# Mutating a helical minibinder against a DUF2188 domain-containing protein

The target, from Sandaracinus amylolyticus: MDGRTVYHVEPEDDLWRVKLAGDSLNEYADTKESAIARAKQLARRAPRAQVVIFDEDGRVEQEIYFDPTTERSI

The 72-residue starting binder: QQQQGSLLSESELEELRELYRQMRQQFRQLQQLLWQLEEADPEDDEQRAAYREEFNTMSPQLRAMRRVLRSQ

Backbone model:
Amino acid sequence: MDGRTVYHVEPEDDLWRVKLAGDSLNEYADTKESAIARAKQLARRAPRAQVVIFDEDGRVEQEIYFDPTTERSI
Amino acid sequence: QQQQGSLLSESELEELRELYRQMRQQFRQLQQLLWQLEEADPEDDEQRAAYREEFNTMSPQLRAMRRVLRSQ
């Protein structure tokens, strides 16, 4: 929207999808932890980014913001 | 009561479960390799492209196998 890059981490059929919002599939990981680590790695490369982590029920579990000075978990 | 049509015998189901487990392990190893290659040489995209194509082929196959296993 306002130049913020948004990565989603969500479950899919026993895998975990790391996806750039509004685009085709990005990557799959075998575990939630690996998917989150990958999403953070990608987010650090963008000037303004966010990682949105979903739980097993498809609800937002956590949002992590990345900006040019710090990265913080909410 | 399961209403799923079983087209697989018990021995075929055992073979599919083992194949699924082996493919899950290969999938994990390939992800780790792609991640390591990107960290080591971000500019060598041609080598990663071949591995990425294989990786992208594996995820729908894994999902299809899981759906068959769940229908049993």

The site on the target ran from an acidic turn (Glu12, Asp13, Asp14), across a patch of strands and adjoining loop (Leu15, Glu27, Tyr28, Ala29, Asp30), to a basic helix (Ser34, Ala37, Arg38, Gln41, Arg44, Arg45). The binder faced it with two helices joined by a loop. All structures and binding outcomes here are a model's predictions, and none was measured. Each mutant was compared with its parent, the best design up to that point.

## The binder's first helix and the loop after it

Trp35→Phe + Gln47→Leu + Gln61→Ser was less likely to bind than the starting design, by the model. In the parent, Trp35 only grazed the target's Arg38 and Gln41, and neither glutamine, both on the second helix, held a contact. The mutant could not be placed reliably, so the cause was unclear, and the parent stayed.

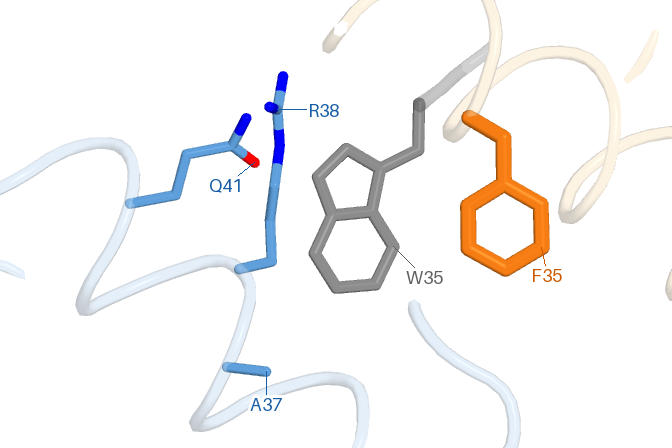
Trp35→Phe on the parent's pose near target Ala37, Arg38 and Gln41, with the old side chain gray, the new one orange and target residues blue. In every panel, a dashed line is a polar contact in that particular model; a bond that most other predictions lack is treated as absent in the text.

Phe27→Leu + Arg28→Lys + Glu39→Lys also lowered the predicted chance of binding. Phe27 had rested on the target's Leu15, Tyr28 and Ala29, Arg28 had formed a salt bridge with Asp30, and Glu39 had hydrogen-bonded to Gln41. No dependable pose emerged. A smaller hydrophobe or a positive charge facing the basic helix could have hurt, but the mutations were not separated.

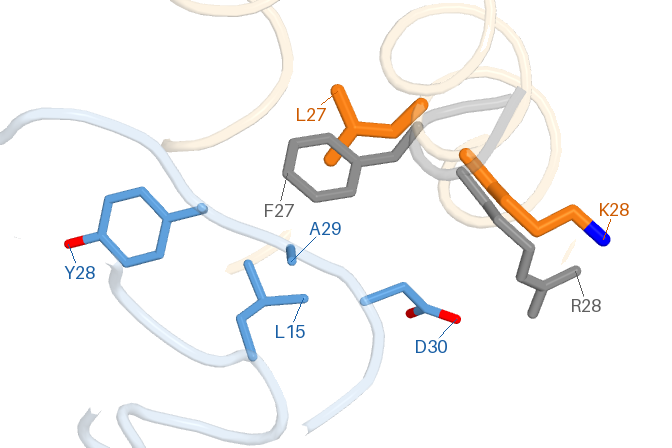
Phe27→Leu + Arg28→Lys on the parent's pose, beside target Leu15, Tyr28, Ala29 and Asp30.

Trp35→Phe alone made binding far more likely, by the model. Where tryptophan had brushed the surface, phenylalanine packed against the target's Ala37, Arg38 and Gln41, with a backbone hydrogen bond to Gln41. The binder's Glu39 gained packing on Gln41 and a salt bridge to Arg44, and its Arg52 paired with Glu27, although its Arg63 stopped packing on Glu12. The smaller ring probably let the helix seat better. This mutant became the parent.

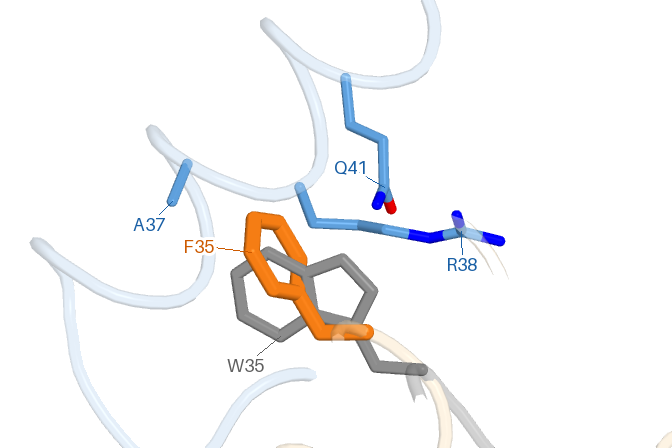
Trp35→Phe with target Ala37, Arg38 and Gln41.

With Pro42→Ser in the binder's loop, the model rated binding far less likely. Proline had lightly touched the target's Arg45, while serine held no contact. The binder also lost Glu39's salt bridge to target Arg44 and Phe55's packing on target Glu27. Proline restricts the backbone, so it may have helped position both helices.

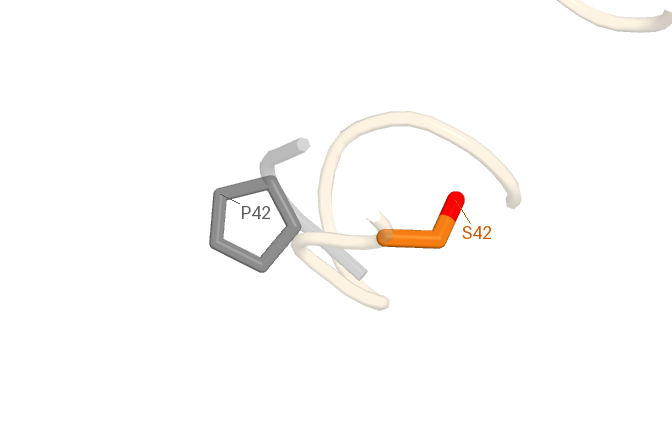
Pro42→Ser, with the parent laid onto the mutant's pose.

## Around the target's central strands

Ser59→Ala left the modelled likelihood of binding about the same. Both side chains lay against the target's Tyr28, suggesting that the hydroxyl added little at this second-helix position. The parent kept its serine.

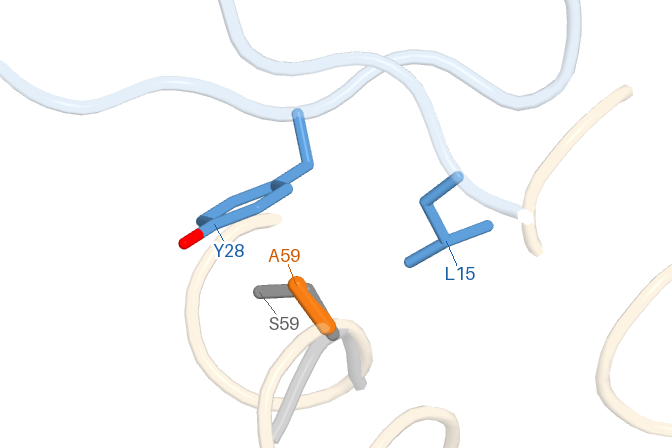
Ser59→Ala beside target Leu15 and Tyr28.

The Gln61→Ser mutant was far less likely to bind, by the model. Gln61 had no lasting contact with the target and the mutant had no reliable pose, so contacts did not explain the result. Serine's weaker preference for helices was one possible cause. This mutation may also have masked the benefit of Phe35 in the first mutant.

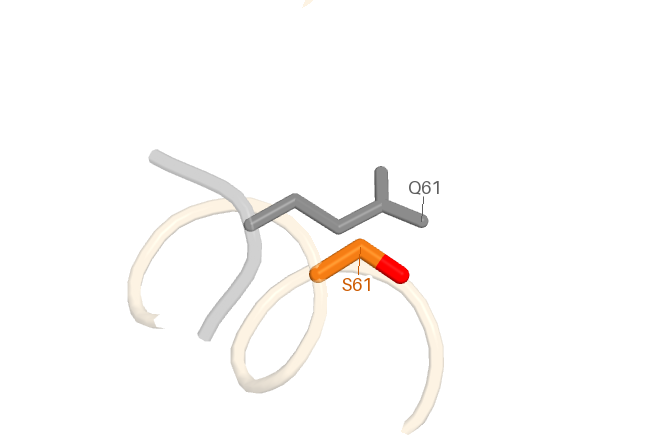
Gln61→Ser on the parent's pose.

Phe27→Gly made predicted binding less likely. In this parent, the ring covered the target's Tyr28, Ala29 and Asp30. Glycine made no stable contact, and the binder took a different pose. Losing the hydrophobic surface, and perhaps loosening the first helix, plausibly removed an anchor.

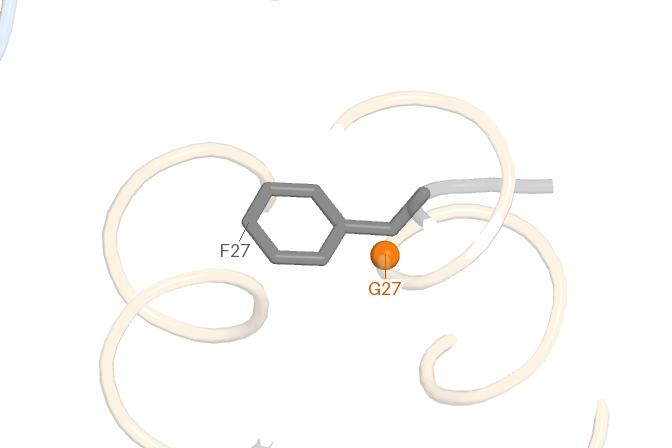
Phe27→Gly, with the parent laid onto the mutant's pose.

For Glu18→Ala + Gln31→Phe + Arg66→Ala, the computed chance of binding fell sharply. Glu18 had no regular partner, Gln31 had packed on target Ala29 and hydrogen-bonded to the Asp30 backbone, and Arg66 had packed and formed a salt bridge with target Asp14. The mutant's placement was uncertain. Losing that charge pair was a reasonable suspect, though no single mutation could be blamed.

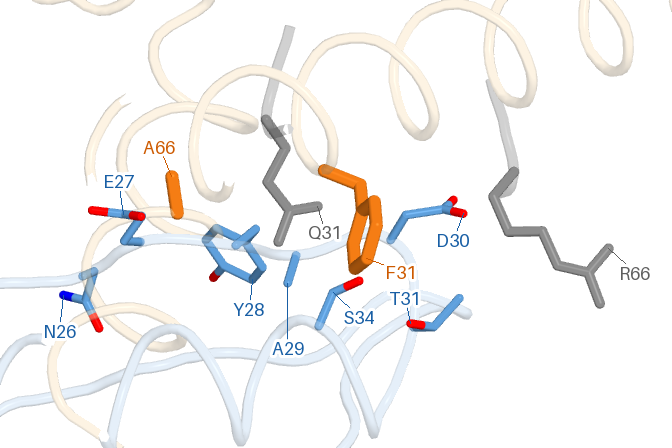
Gln31→Phe + Arg66→Ala on the parent's pose, with target residues including Tyr28, Ala29, Asp30 and Ser34.

## The side facing the basic helix

Pro42→Trp gave a mutant that the model judged less likely to bind. Despite its size, tryptophan found no lasting contact to replace proline's light touch on target Arg45. The binder's Glu38 lost its salt bridge to Arg38, and its Glu39 lost both packing on Gln41 and pairing with Arg44. With small and large replacements both disturbing nearby contacts, proline's backbone shape seemed the likeliest explanation.

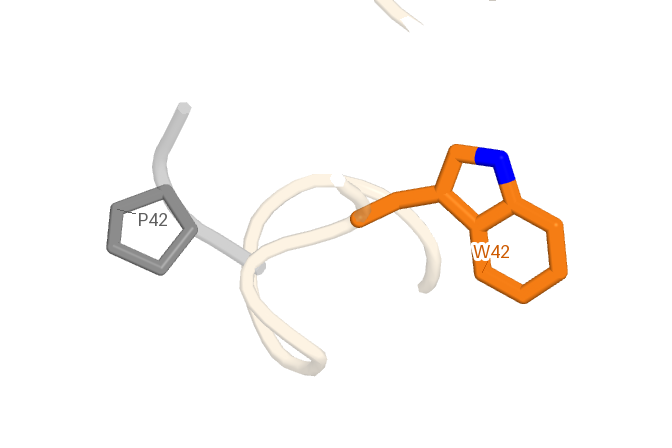
Pro42→Trp, with the parent laid onto the mutant's pose.

Arg28→Ser + Phe35→Met + Leu62→Phe was about as likely to bind as the parent, by the model. None of the new residues held the target. Gone were Arg28's salt bridge to Asp30, Phe35's packing on the basic helix and Leu62's slight contact with Leu15. The binder adopted another pose, which may have compensated, so this did not show that the old residues were dispensable in the original one. The parent was retained.

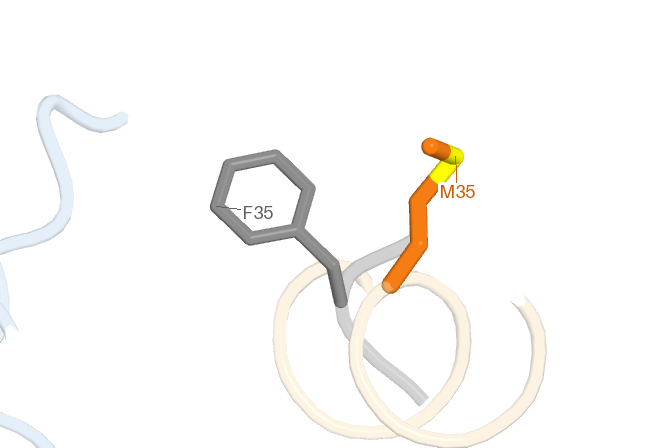
Phe35→Met, with the parent laid onto the mutant's pose.

## The target's acidic turn

After Arg63→Phe, binding was predicted to be far less likely. This second-helix arginine had formed salt bridges with the target's Glu12 and Asp13 while lying against Asp13, Leu15 and Tyr28. The mutant gave no trustworthy pose. Phenylalanine can supply packing but cannot pair with carboxylates, which probably mattered here.

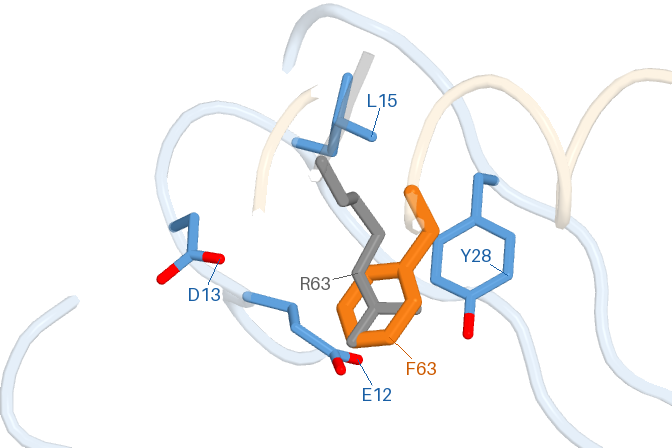
Arg63→Phe with target Glu12, Asp13, Leu15 and Tyr28.

Arg70→Phe, two turns along the same helix, likewise left the binder far less likely to bind in the model. Arg70 had made a salt bridge to target Asp13, and the mutant could not be positioned with confidence. This again suggested that the turn favored positive charge over aromatic bulk.

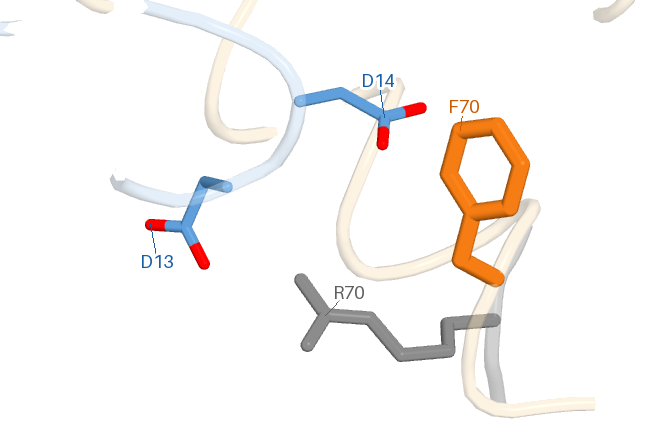
Arg70→Phe on the parent's pose, near target Asp13 and Asp14.

## From the central strands to the basic helix

The model found Gln31→Leu + Phe55→Lys + Ser59→Phe far less likely to bind. In the parent, Gln31 met the target's Ala29 and Asp30, Phe55 lay on Glu27, and Ser59 sat against Tyr28. No convincing pose remained. Crowding at position 59 or lost packing at 55 could have contributed, as could the missing hydrogen bond from 31.

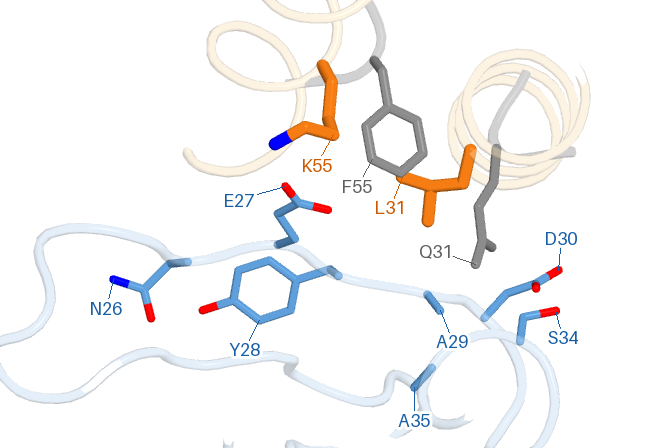
Gln31→Leu + Phe55→Lys, with target residues including Glu27, Tyr28, Ala29 and Asp30.

Gln31→Phe + Ser59→Ala + Pro60→Ala was more likely to bind, by the model. Phe31 gave up the hydrogen bond to the target's Asp30 backbone but kept Ala29 and reached Ser34 and Arg38, spanning strand and helix. Ala59 still packed on Tyr28, and position 60 held no contact before or after. The binder's Arg24 lost its packing on Leu15 and salt bridge to Asp30, and its Phe55 left Glu27.

Since Ser59→Ala alone had been neutral, the gain plausibly came from Phe31's broader packing, from removing a proline within the second helix, or from both. All three mutations were carried into the new parent.

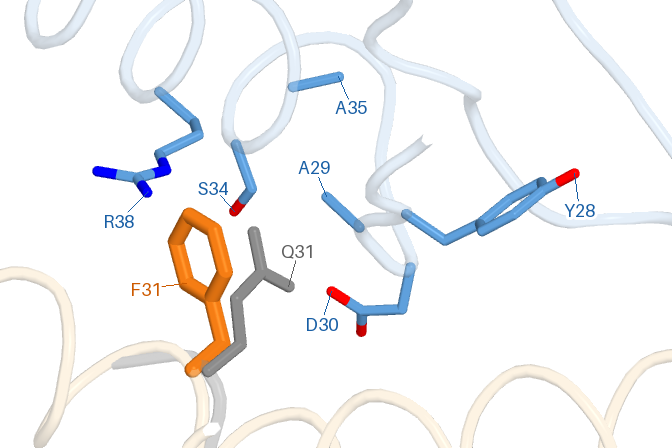
Gln31→Phe, with target residues including Ala29, Asp30, Ser34 and Arg38.

Ala59→His greatly reduced the predicted likelihood of binding. Alanine had fitted against target Tyr28. Histidine, in a changed pose, instead hydrogen-bonded to the target's Asp57 backbone and packed on Gly58. The original space probably suited only a small side chain, consistent with serine and alanine being interchangeable.

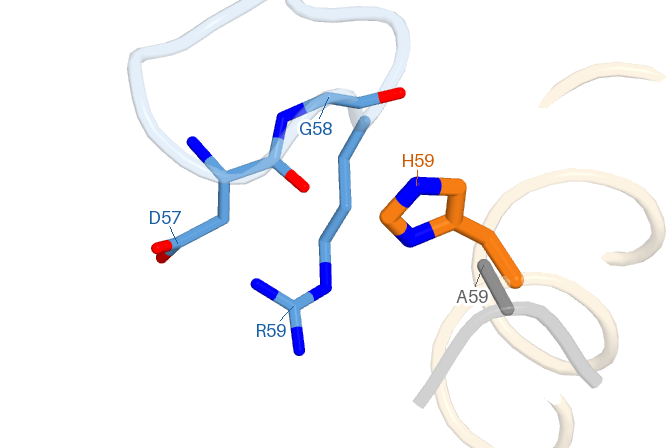
Ala59→His near target Asp57, Gly58 and Arg59, with the parent laid onto the mutant's pose.

With Glu38→Asn, the binder was far less likely to bind, according to the model. The glutamate had bridged the target's Arg38 and Arg45 and packed against Gln41, and the mutant had no reliable placement. Shorter and uncharged, asparagine presumably could not hold this end of the first helix against the arginines.

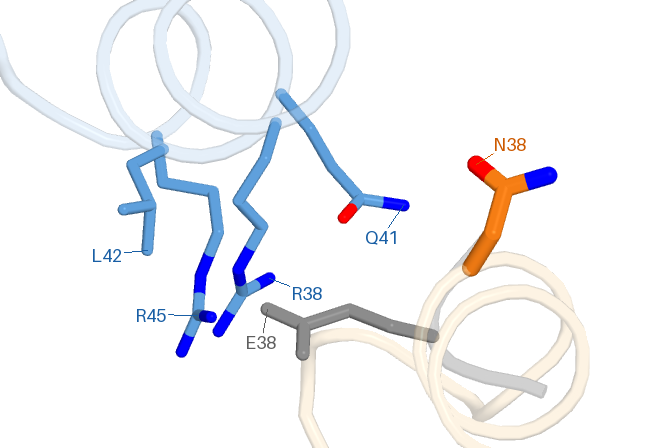
Glu38→Asn on the parent's pose, with target Arg38, Gln41, Leu42 and Arg45.

## The whole interface

The best design was Gln31→Phe + Trp35→Phe + Ser59→Ala + Pro60→Ala. By the model, it was far more likely to bind than the start, and its interface was confidently predicted.

Its sequence: QQQQGSLLSESELEELRELYRQMRQQFRQLFQLLFQLEEADPEDDEQRAAYREEFNTMAAQLRAMRRVLRSQ

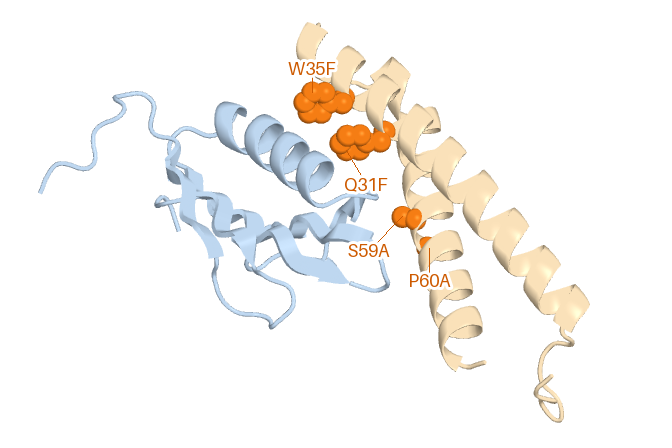
The final complex, with the target pale blue, the binder pale orange and side chains that differ from the start as orange spheres.

The predictions favored an aromatic center flanked by complementary charges. The binder's Phe27, Phe31 and Phe35 covered the target from Tyr28 to Gln41, with phenylalanine clearly preferred to tryptophan at 35. On one flank, binder Glu38 and Glu39 paired with the arginines of the target's helix. On the other, binder Arg63 and Arg70 met the acidic turn, alongside Arg24, Arg66 and Arg67.

The predictions also favored a small residue at binder position 59, proline at 42 and glutamine over serine at 61, although the last two made little or no contact. The changes to avoid were removing the charge at 38, 63 or 70, stripping the ring from 27, and adding bulk opposite the target's Tyr28 at 59.